The surface that the binder covers on immunity protein 50 of a Chitinophaga polymorphic toxin system consists of an exposed strand edge and the loops around it. The edge offers backbone hydrogen bonds to a partner strand, while the loops present aromatic, aliphatic and basic side chains. All structures and binding effects described here are computed, not measured.

The target sequence is: MSKEIIDKINSITKGLHFFEFSVLSYKKGILEIAGSKDMIYYRNIKIIFRDVYAIIGTLEWKIIPDELCVDVIPYEDAKDLTSGYWFYSDLSVFKFNCDDTLPTYIIAKTIELEEQLLAQYELE

The starting design, a 64-residue minibinder, is: GLEIRIIQIGDYEVTVEIDVDDDGRPYYAYILPYPDVDDYIIILFADSDDESLRMSKHALGVEN

Folding the sequences together gives this model.
């Protein structure tokens, strides 16, 4: 389930020189993140994490060209970030590779993707 | 509505966002600076203030 969504997000960002993510909201355990290709003619994606336990990183970041945008990493690779506290069996650690900063990590149960092909100037 | 508190945990100033619906269900977000890394944060979520505080102390390495 998560692998299919991760692969799709990486497919959308593959080959791009610029793509930016920004946290929209994190109310009630639901984290919504917008993705934007260009300010002029916009495709907009929204990534939705549910049952979010932690965000470690920044609230805005850019992809690193030619690297995977996001991946699920094993607990062992993330345990030092949280002093090992957060790893219930039903959580995943999602790592976003971020240009010019340390990665952003999301600890949550599920990931979803909404593909909205809207220009920046259209209604959301 | 949203309530915002500023609290002290050890030497760290921590922002607590509390979102309570008309149903009375609170969600807590503890916004912590990441120790020794500028412009890098930790946001911890829970539906219990006591658990969020305990987890925040652990993440910041603050001994009780």
């Amino acid at each position: 389930m998560s692998k299919e969504i991760i692969d799709k997000i990486n497919s959308i960002t593959k080959g791009l020189h610029f793509f930016e993510f920004s946290v929209l909201s994190y109310k009630k355990g639901i984290l919504e993140i917008a993705g934007s290709k260009d300010m002029i003619y916009y495709r907009n994606i929204k990534i939705i994490f549910r049952d979010v336990y932690a965000i470690i990183g920044t609230l805005e970041w850019k992809i690193i060209p030619d690297e995977l945008c996001v991946d699920v990493i094993p607990y062992e690779d993330a345990k030092d970030l949280t002093s090992g506290y957060w790893f219930y069996s039903d959580l995943s650690v999602f790592k976003f590779n971020c240009d010019d900063t340390l990665p952003t990590y999301i600890i949550a149960k599920t990931i979803e993707l909404e593909e909205q092909l809207l220009a920046q100037y259209e209604l959301e | 509505g949203l309530e915002i508190r500023i609290i002290q945990i050890g030497d760290y100033e921590v922002t607590v966002e509390i979102d309570v619906d008309d149903d009375g269900r609170p969600y807590y977000a503890y916004i912590l600076p990441y120790p020794d890394v500028d412009d890098y944060i930790i946001i911890l979520f829970a539906d219990s203030d006591d658990e969020s505080l305990r987890m925040s102390k652990h993440a910041l390495g603050v001994e009780n």

The binder's fourth strand pairs with this edge, its Ile41, Ile43 and Phe45 making backbone hydrogen bonds to target Gly57, Ile55 and Tyr53, respectively. Its second and third strands meet the target loop from Tyr26 to Gly29, its loop residue Tyr40 lies against target Leu102, and its helix reaches target Tyr85. Each step mutates the best design so far, called the reference, and is compared with it.

The first step concerns L44I, F45A and H58N: predicted binding worsens. Binder Phe45 rests against target Tyr26 and Val52 through Ile55, whereas alanine keeps only the backbone bond. In the helix, Asn58 gives up the histidine's hydrogen bond to target Ser83 and its contact with Tyr85. Either loss could contribute, and the mutations are discarded.

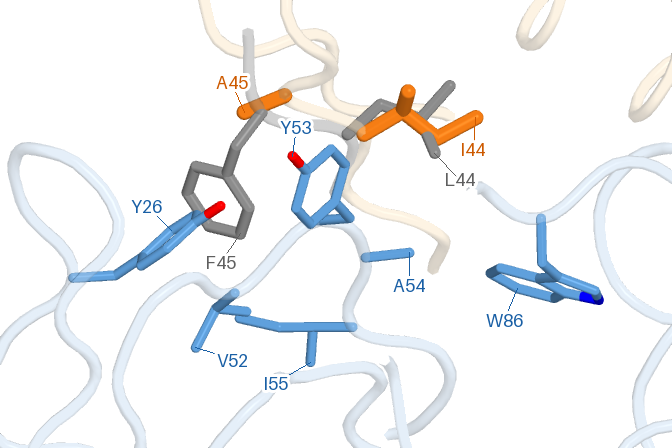
F45A and L44I beside target Tyr26 and Val52 to Ile55, with old side chains gray, new ones orange and target residues blue. Only one of the repeated predictions is pictured each time, with dashes for its possible hydrogen bonds; the description keeps to bonds found in a majority of the models.

Following Y27E, I31L and F45L, the binder is expected to bind far less tightly. The mutations remove the rings that cover target Lys28 and Gly29 (binder Tyr27) and the strand edge (binder Phe45). The variant cannot be placed reliably on the target, so there are no new contacts to interpret, and the reference stands.

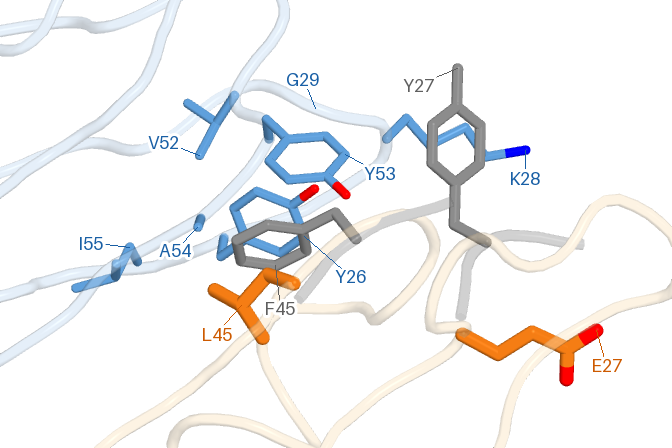
F45L and Y27E with target Tyr26, Lys28, Gly29 and Val52 to Ile55.

The binder bearing G1M, D36K, D39N and Y40F is predicted to underperform the reference. Phe40 still meets target Gly57 and Leu102, but leaves Ile56 and has no hydroxyl to bond with the Pro103 backbone. Since the other mutated positions make little or no contact, this is a plausible cause. None of the mutations is kept.

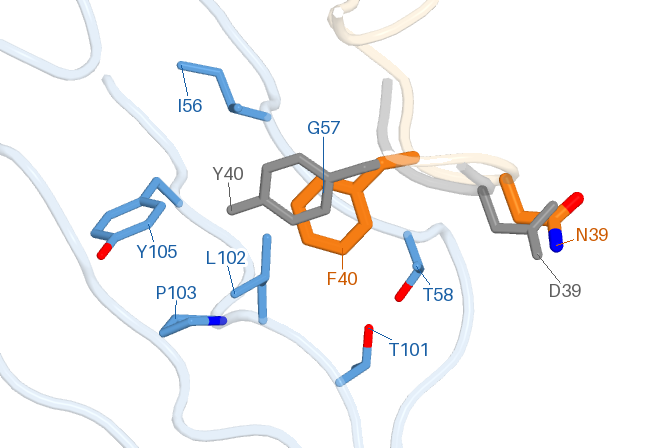
Y40F and D39N near target Gly57, Leu102 and Pro103.

The D19E and L44F variant looks, in the model, like a better binder. Longer than aspartate by a methylene, Glu19 on the second strand lies along target Lys27 and hydrogen-bonds to the Lys28 backbone. Phe44 covers target Tyr53, Ala54 and Thr82, where leucine only grazes the surface. Either may supply the gain, and both enter the reference.

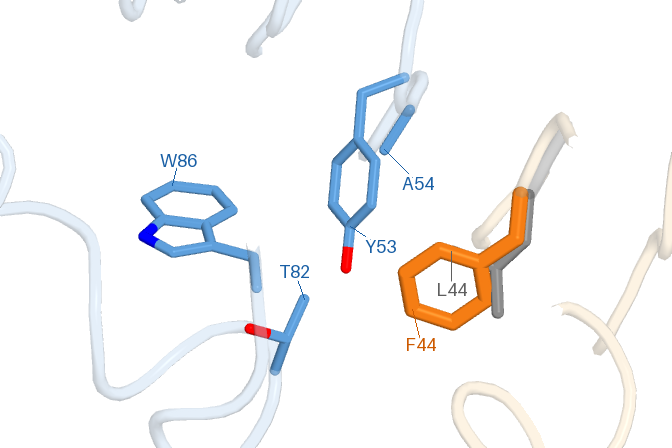
L44F beside target Tyr53, Ala54 and Thr82.

Next come E19D, I43M and H58L: computed binding worsens. Asp19 trades the glutamate's contacts for a salt bridge to target Lys27, and Leu58 loses the histidine's packing against target Ser83 and Tyr85. Met43 preserves the isoleucine's contacts, which points toward the other mutations. The reference is unchanged.

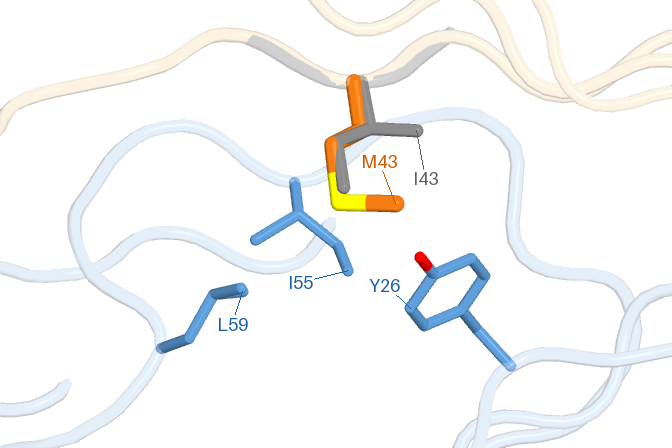
I43M with target Tyr26, Ile55 and Leu59.

Following E19L and I41V, predicted binding is far weaker. Leu19 makes no lasting contact, and the shorter Val41 keeps its backbone bond but no longer reaches target Leu59. Binder Glu17 also releases target Tyr26. The interface appears to loosen in separate places at once, and the pair is dropped.

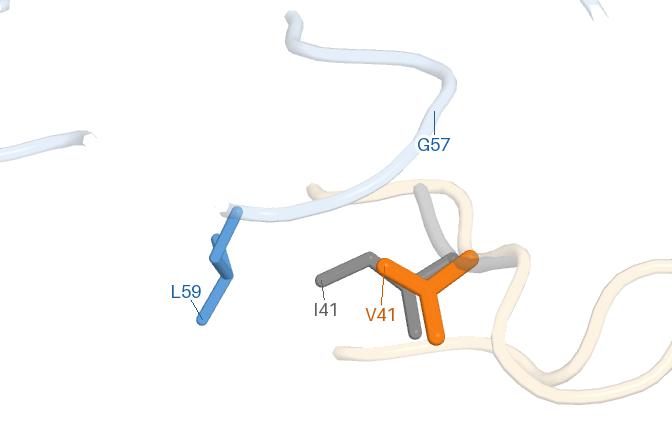
I41V beside target Gly57 and Leu59.

The binder bearing V20I, I43T and M55I falls far below the reference in predicted binding and is set aside. Small, polar Thr43 maintains strand pairing but loses the packing against target Tyr26 and Ile55, suggesting that this site needs a larger hydrophobic group. Binder residue 55 shifts from target Tyr53 and Tyr85 to Thr82, while residue 20 stays off the interface.

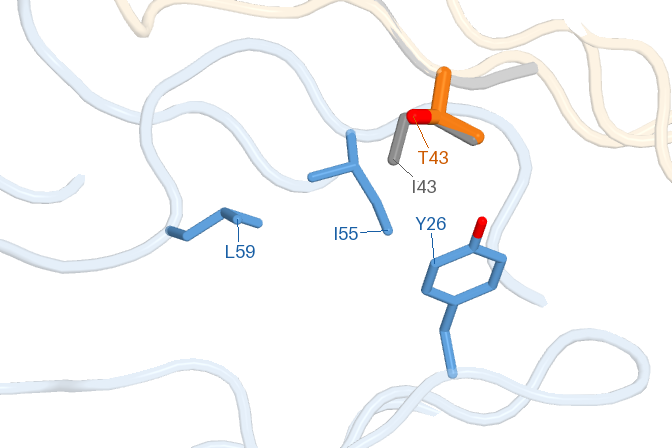
I43T with target Tyr26, Ile55 and Leu59.

The Y40L and M55L variant is modelled as a worse binder and is not retained. Leu55 keeps the methionine's partners, but Leu40 loses target Ile56 and the hydrogen bond to Pro103. As with phenylalanine, a purely hydrophobic side chain seems insufficient at this loop position.

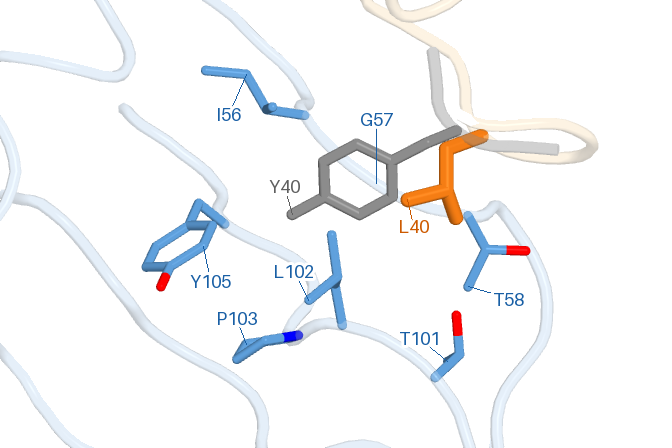
Y40L near target Ile56, Gly57, Leu102 and Pro103.

For Y27D, D39E and F44V, the predicted consequence is weaker binding. Asp27 bonds to the backbone of target Lys28 but uncovers Gly29, Val44 only brushes target Tyr53, and Glu39 remains peripheral. The binder's helix also loses contacts with target Ser83 and Tyr85. No single cause stands out, and the reference remains.

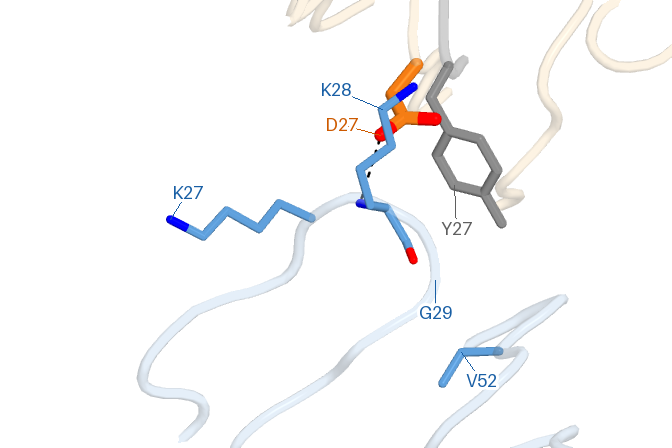
Y27D beside target Lys27, Lys28 and Gly29.

Following E17D, E19L and F44T, the binder is expected to bind less tightly. Asp17, apparently too short, loses both the hydrogen bond and the packing with target Tyr26. Leu19 now touches that tyrosine instead of the neighbouring lysines, and Thr44 only skims the surface. These mutations are also discarded.

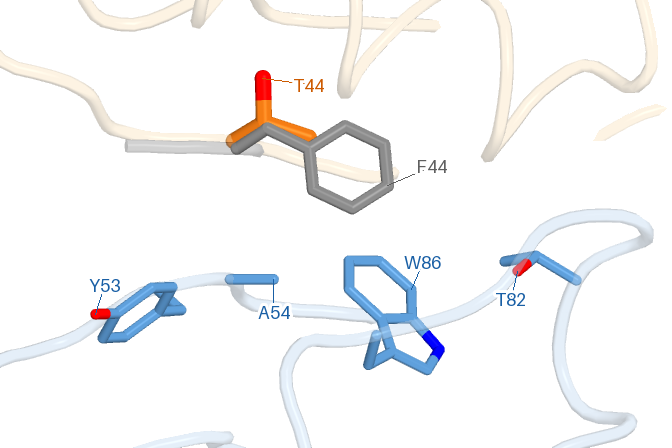
F44T with target Tyr53, Ala54, Thr82 and Trp86.

The binder bearing D36K, Y40H and S52A is predicted to outperform the reference and replaces it. His40 lies against target Gly57, Thr58 and Leu102 and hydrogen-bonds to Thr101, combining ring packing with a polar contact as tyrosine does. Lys36 bonds to the backbone of target Asp80, and Ala52 makes no stable contact. Both new bonds may help, although neither mutation is tested alone.

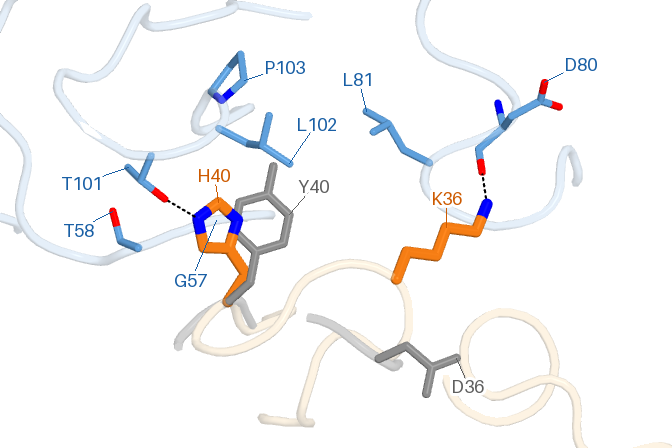
Y40H and D36K near target Thr58, Asp80, Thr101 and Leu102.

The K36R, I41F and E51F variant looks, by prediction, like a worse binder. Arg36 loses the bond to target Asp80, and Phe51 in the helix loses the glutamate's bond to target Tyr88. Phe41 adds contact with target Thr58, but the extra packing may not repay the lost polar interactions. The reference is kept.

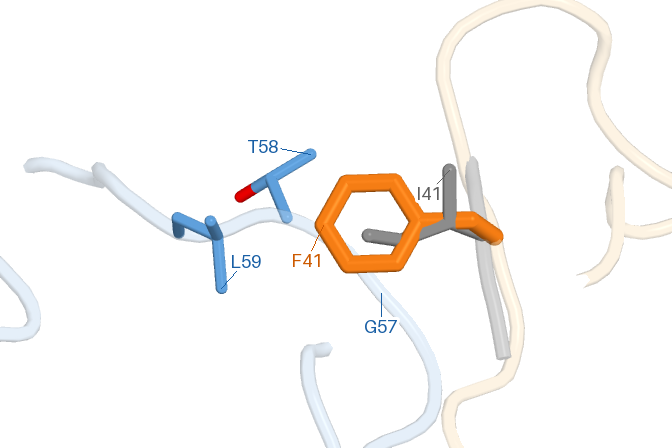
I41F beside target Gly57, Thr58 and Leu59.

With D21E, Y27K, A29V and I43M, computed binding holds about level. Lys27 abandons the tyrosine's contacts with target Lys28 and Gly29, perhaps offset by Glu21 meeting target Lys28 and Val29 meeting target Tyr26. Met43 again reproduces the isoleucine's contacts. With no clear gain, nothing is carried forward.

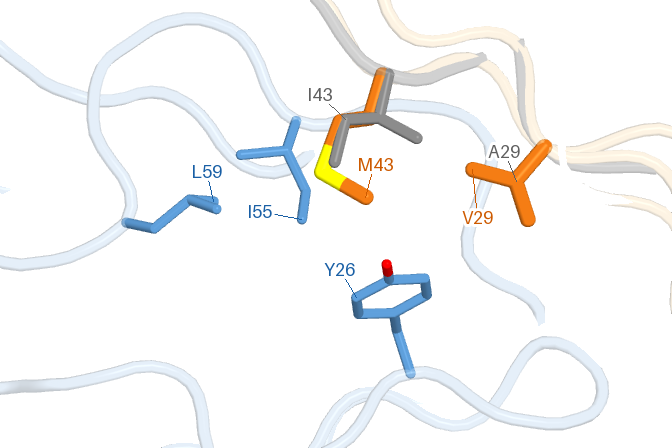
I43M and A29V with target Tyr26, Ile55 and Leu59.

Following F44N and F45M, the binder is expected to bind about as tightly as the reference, which stays. Met45 still reaches target Tyr26, Val52 and Ile55, so a long hydrophobic chain can apparently stand in for the ring. Asn44 makes only glancing contact, suggesting that the packing of Phe44 is dispensable here.

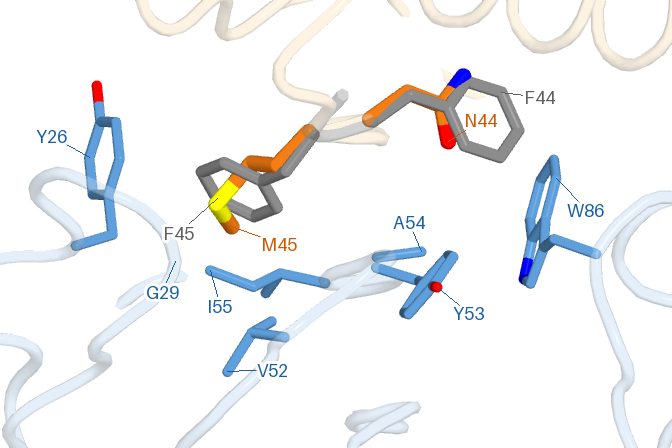
F45M and F44N beside target Tyr26 and Val52 to Ile55.

The binder bearing Y34H, F44L, A46S and E63S outperforms the reference in the prediction and succeeds it. The contacts do not explain why. His34 loses the tyrosine's hold on target Leu81, Leu44 packs less than phenylalanine, and neither serine engages the target. Binder Phe45 regains packing with target Tyr53, but Lys36 loses its bond to target Asp80.

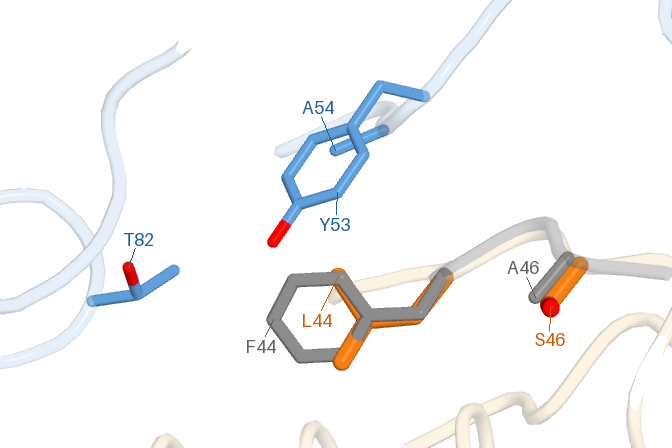
F44L and A46S near target Tyr53, Ala54 and Thr82.

The E3T, R25E, D50E and R54E variant is modelled as neither better nor worse, and is not adopted. Glu25 gains a hydrogen bond from its backbone to target Lys28, Glu54 grazes target Tyr85, and the others remain out of contact. These peripheral positions seem to tolerate a considerable change in charge.

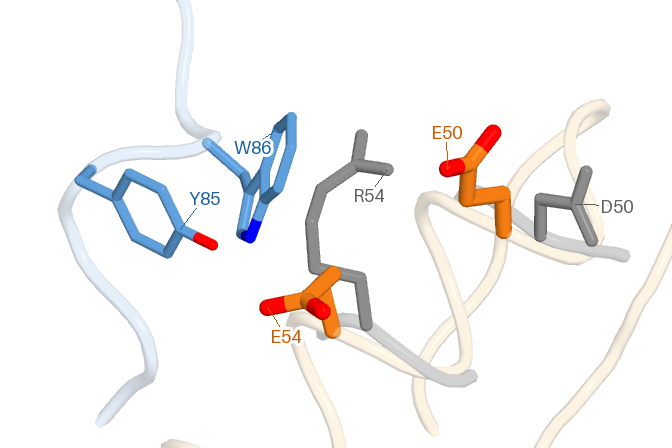
R54E and D50E with target Tyr85 and Trp86.

The best design overall carries D19E, Y34H, D36K, Y40H, A46S, S52A and E63S, with position 44 returned to leucine. Its interface is modelled with confidence, and its predicted binding is far better than that of the starting design.

Its sequence is: GLEIRIIQIGDYEVTVEIEVDDDGRPYYAYILPHPKVDDHIIILFSDSDDEALRMSKHALGVSN

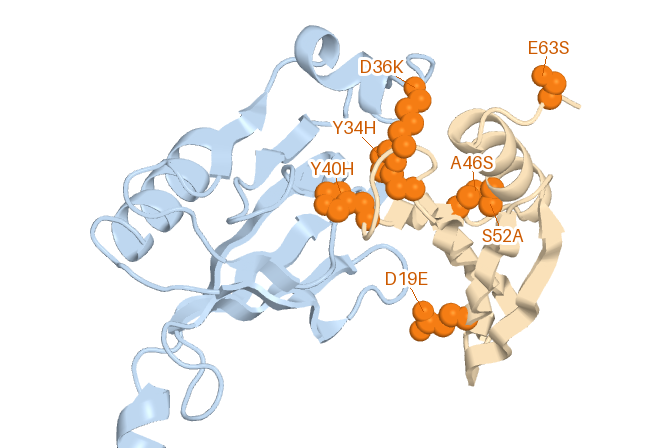
The final complex, with the target pale blue, the binder pale orange and side chains that differ from the start as orange spheres.

The predictions favor a binder strand paired with the target's edge and bearing substantial hydrophobic side chains: Ile41 against target Leu59, isoleucine or methionine at 43 against target Tyr26 and Ile55, and phenylalanine or methionine at 45 against target Tyr26 and Val52. Around this core they favor glutamates at binder positions 17 and 19, long enough to bond with target Tyr26 and the Lys28 backbone, and a ring capable of hydrogen bonding at 40. The best design also retains Tyr27 over target Lys28 and Gly29, and Met55 and His58 against target Tyr53 and Tyr85, while position 44 need not be aromatic. Although the evidence comes from combined mutations, the predictions argue against smaller side chains at 41, 43 and 45, shortened acids at 17 and 19, and purely hydrophobic residues at 19 and 40.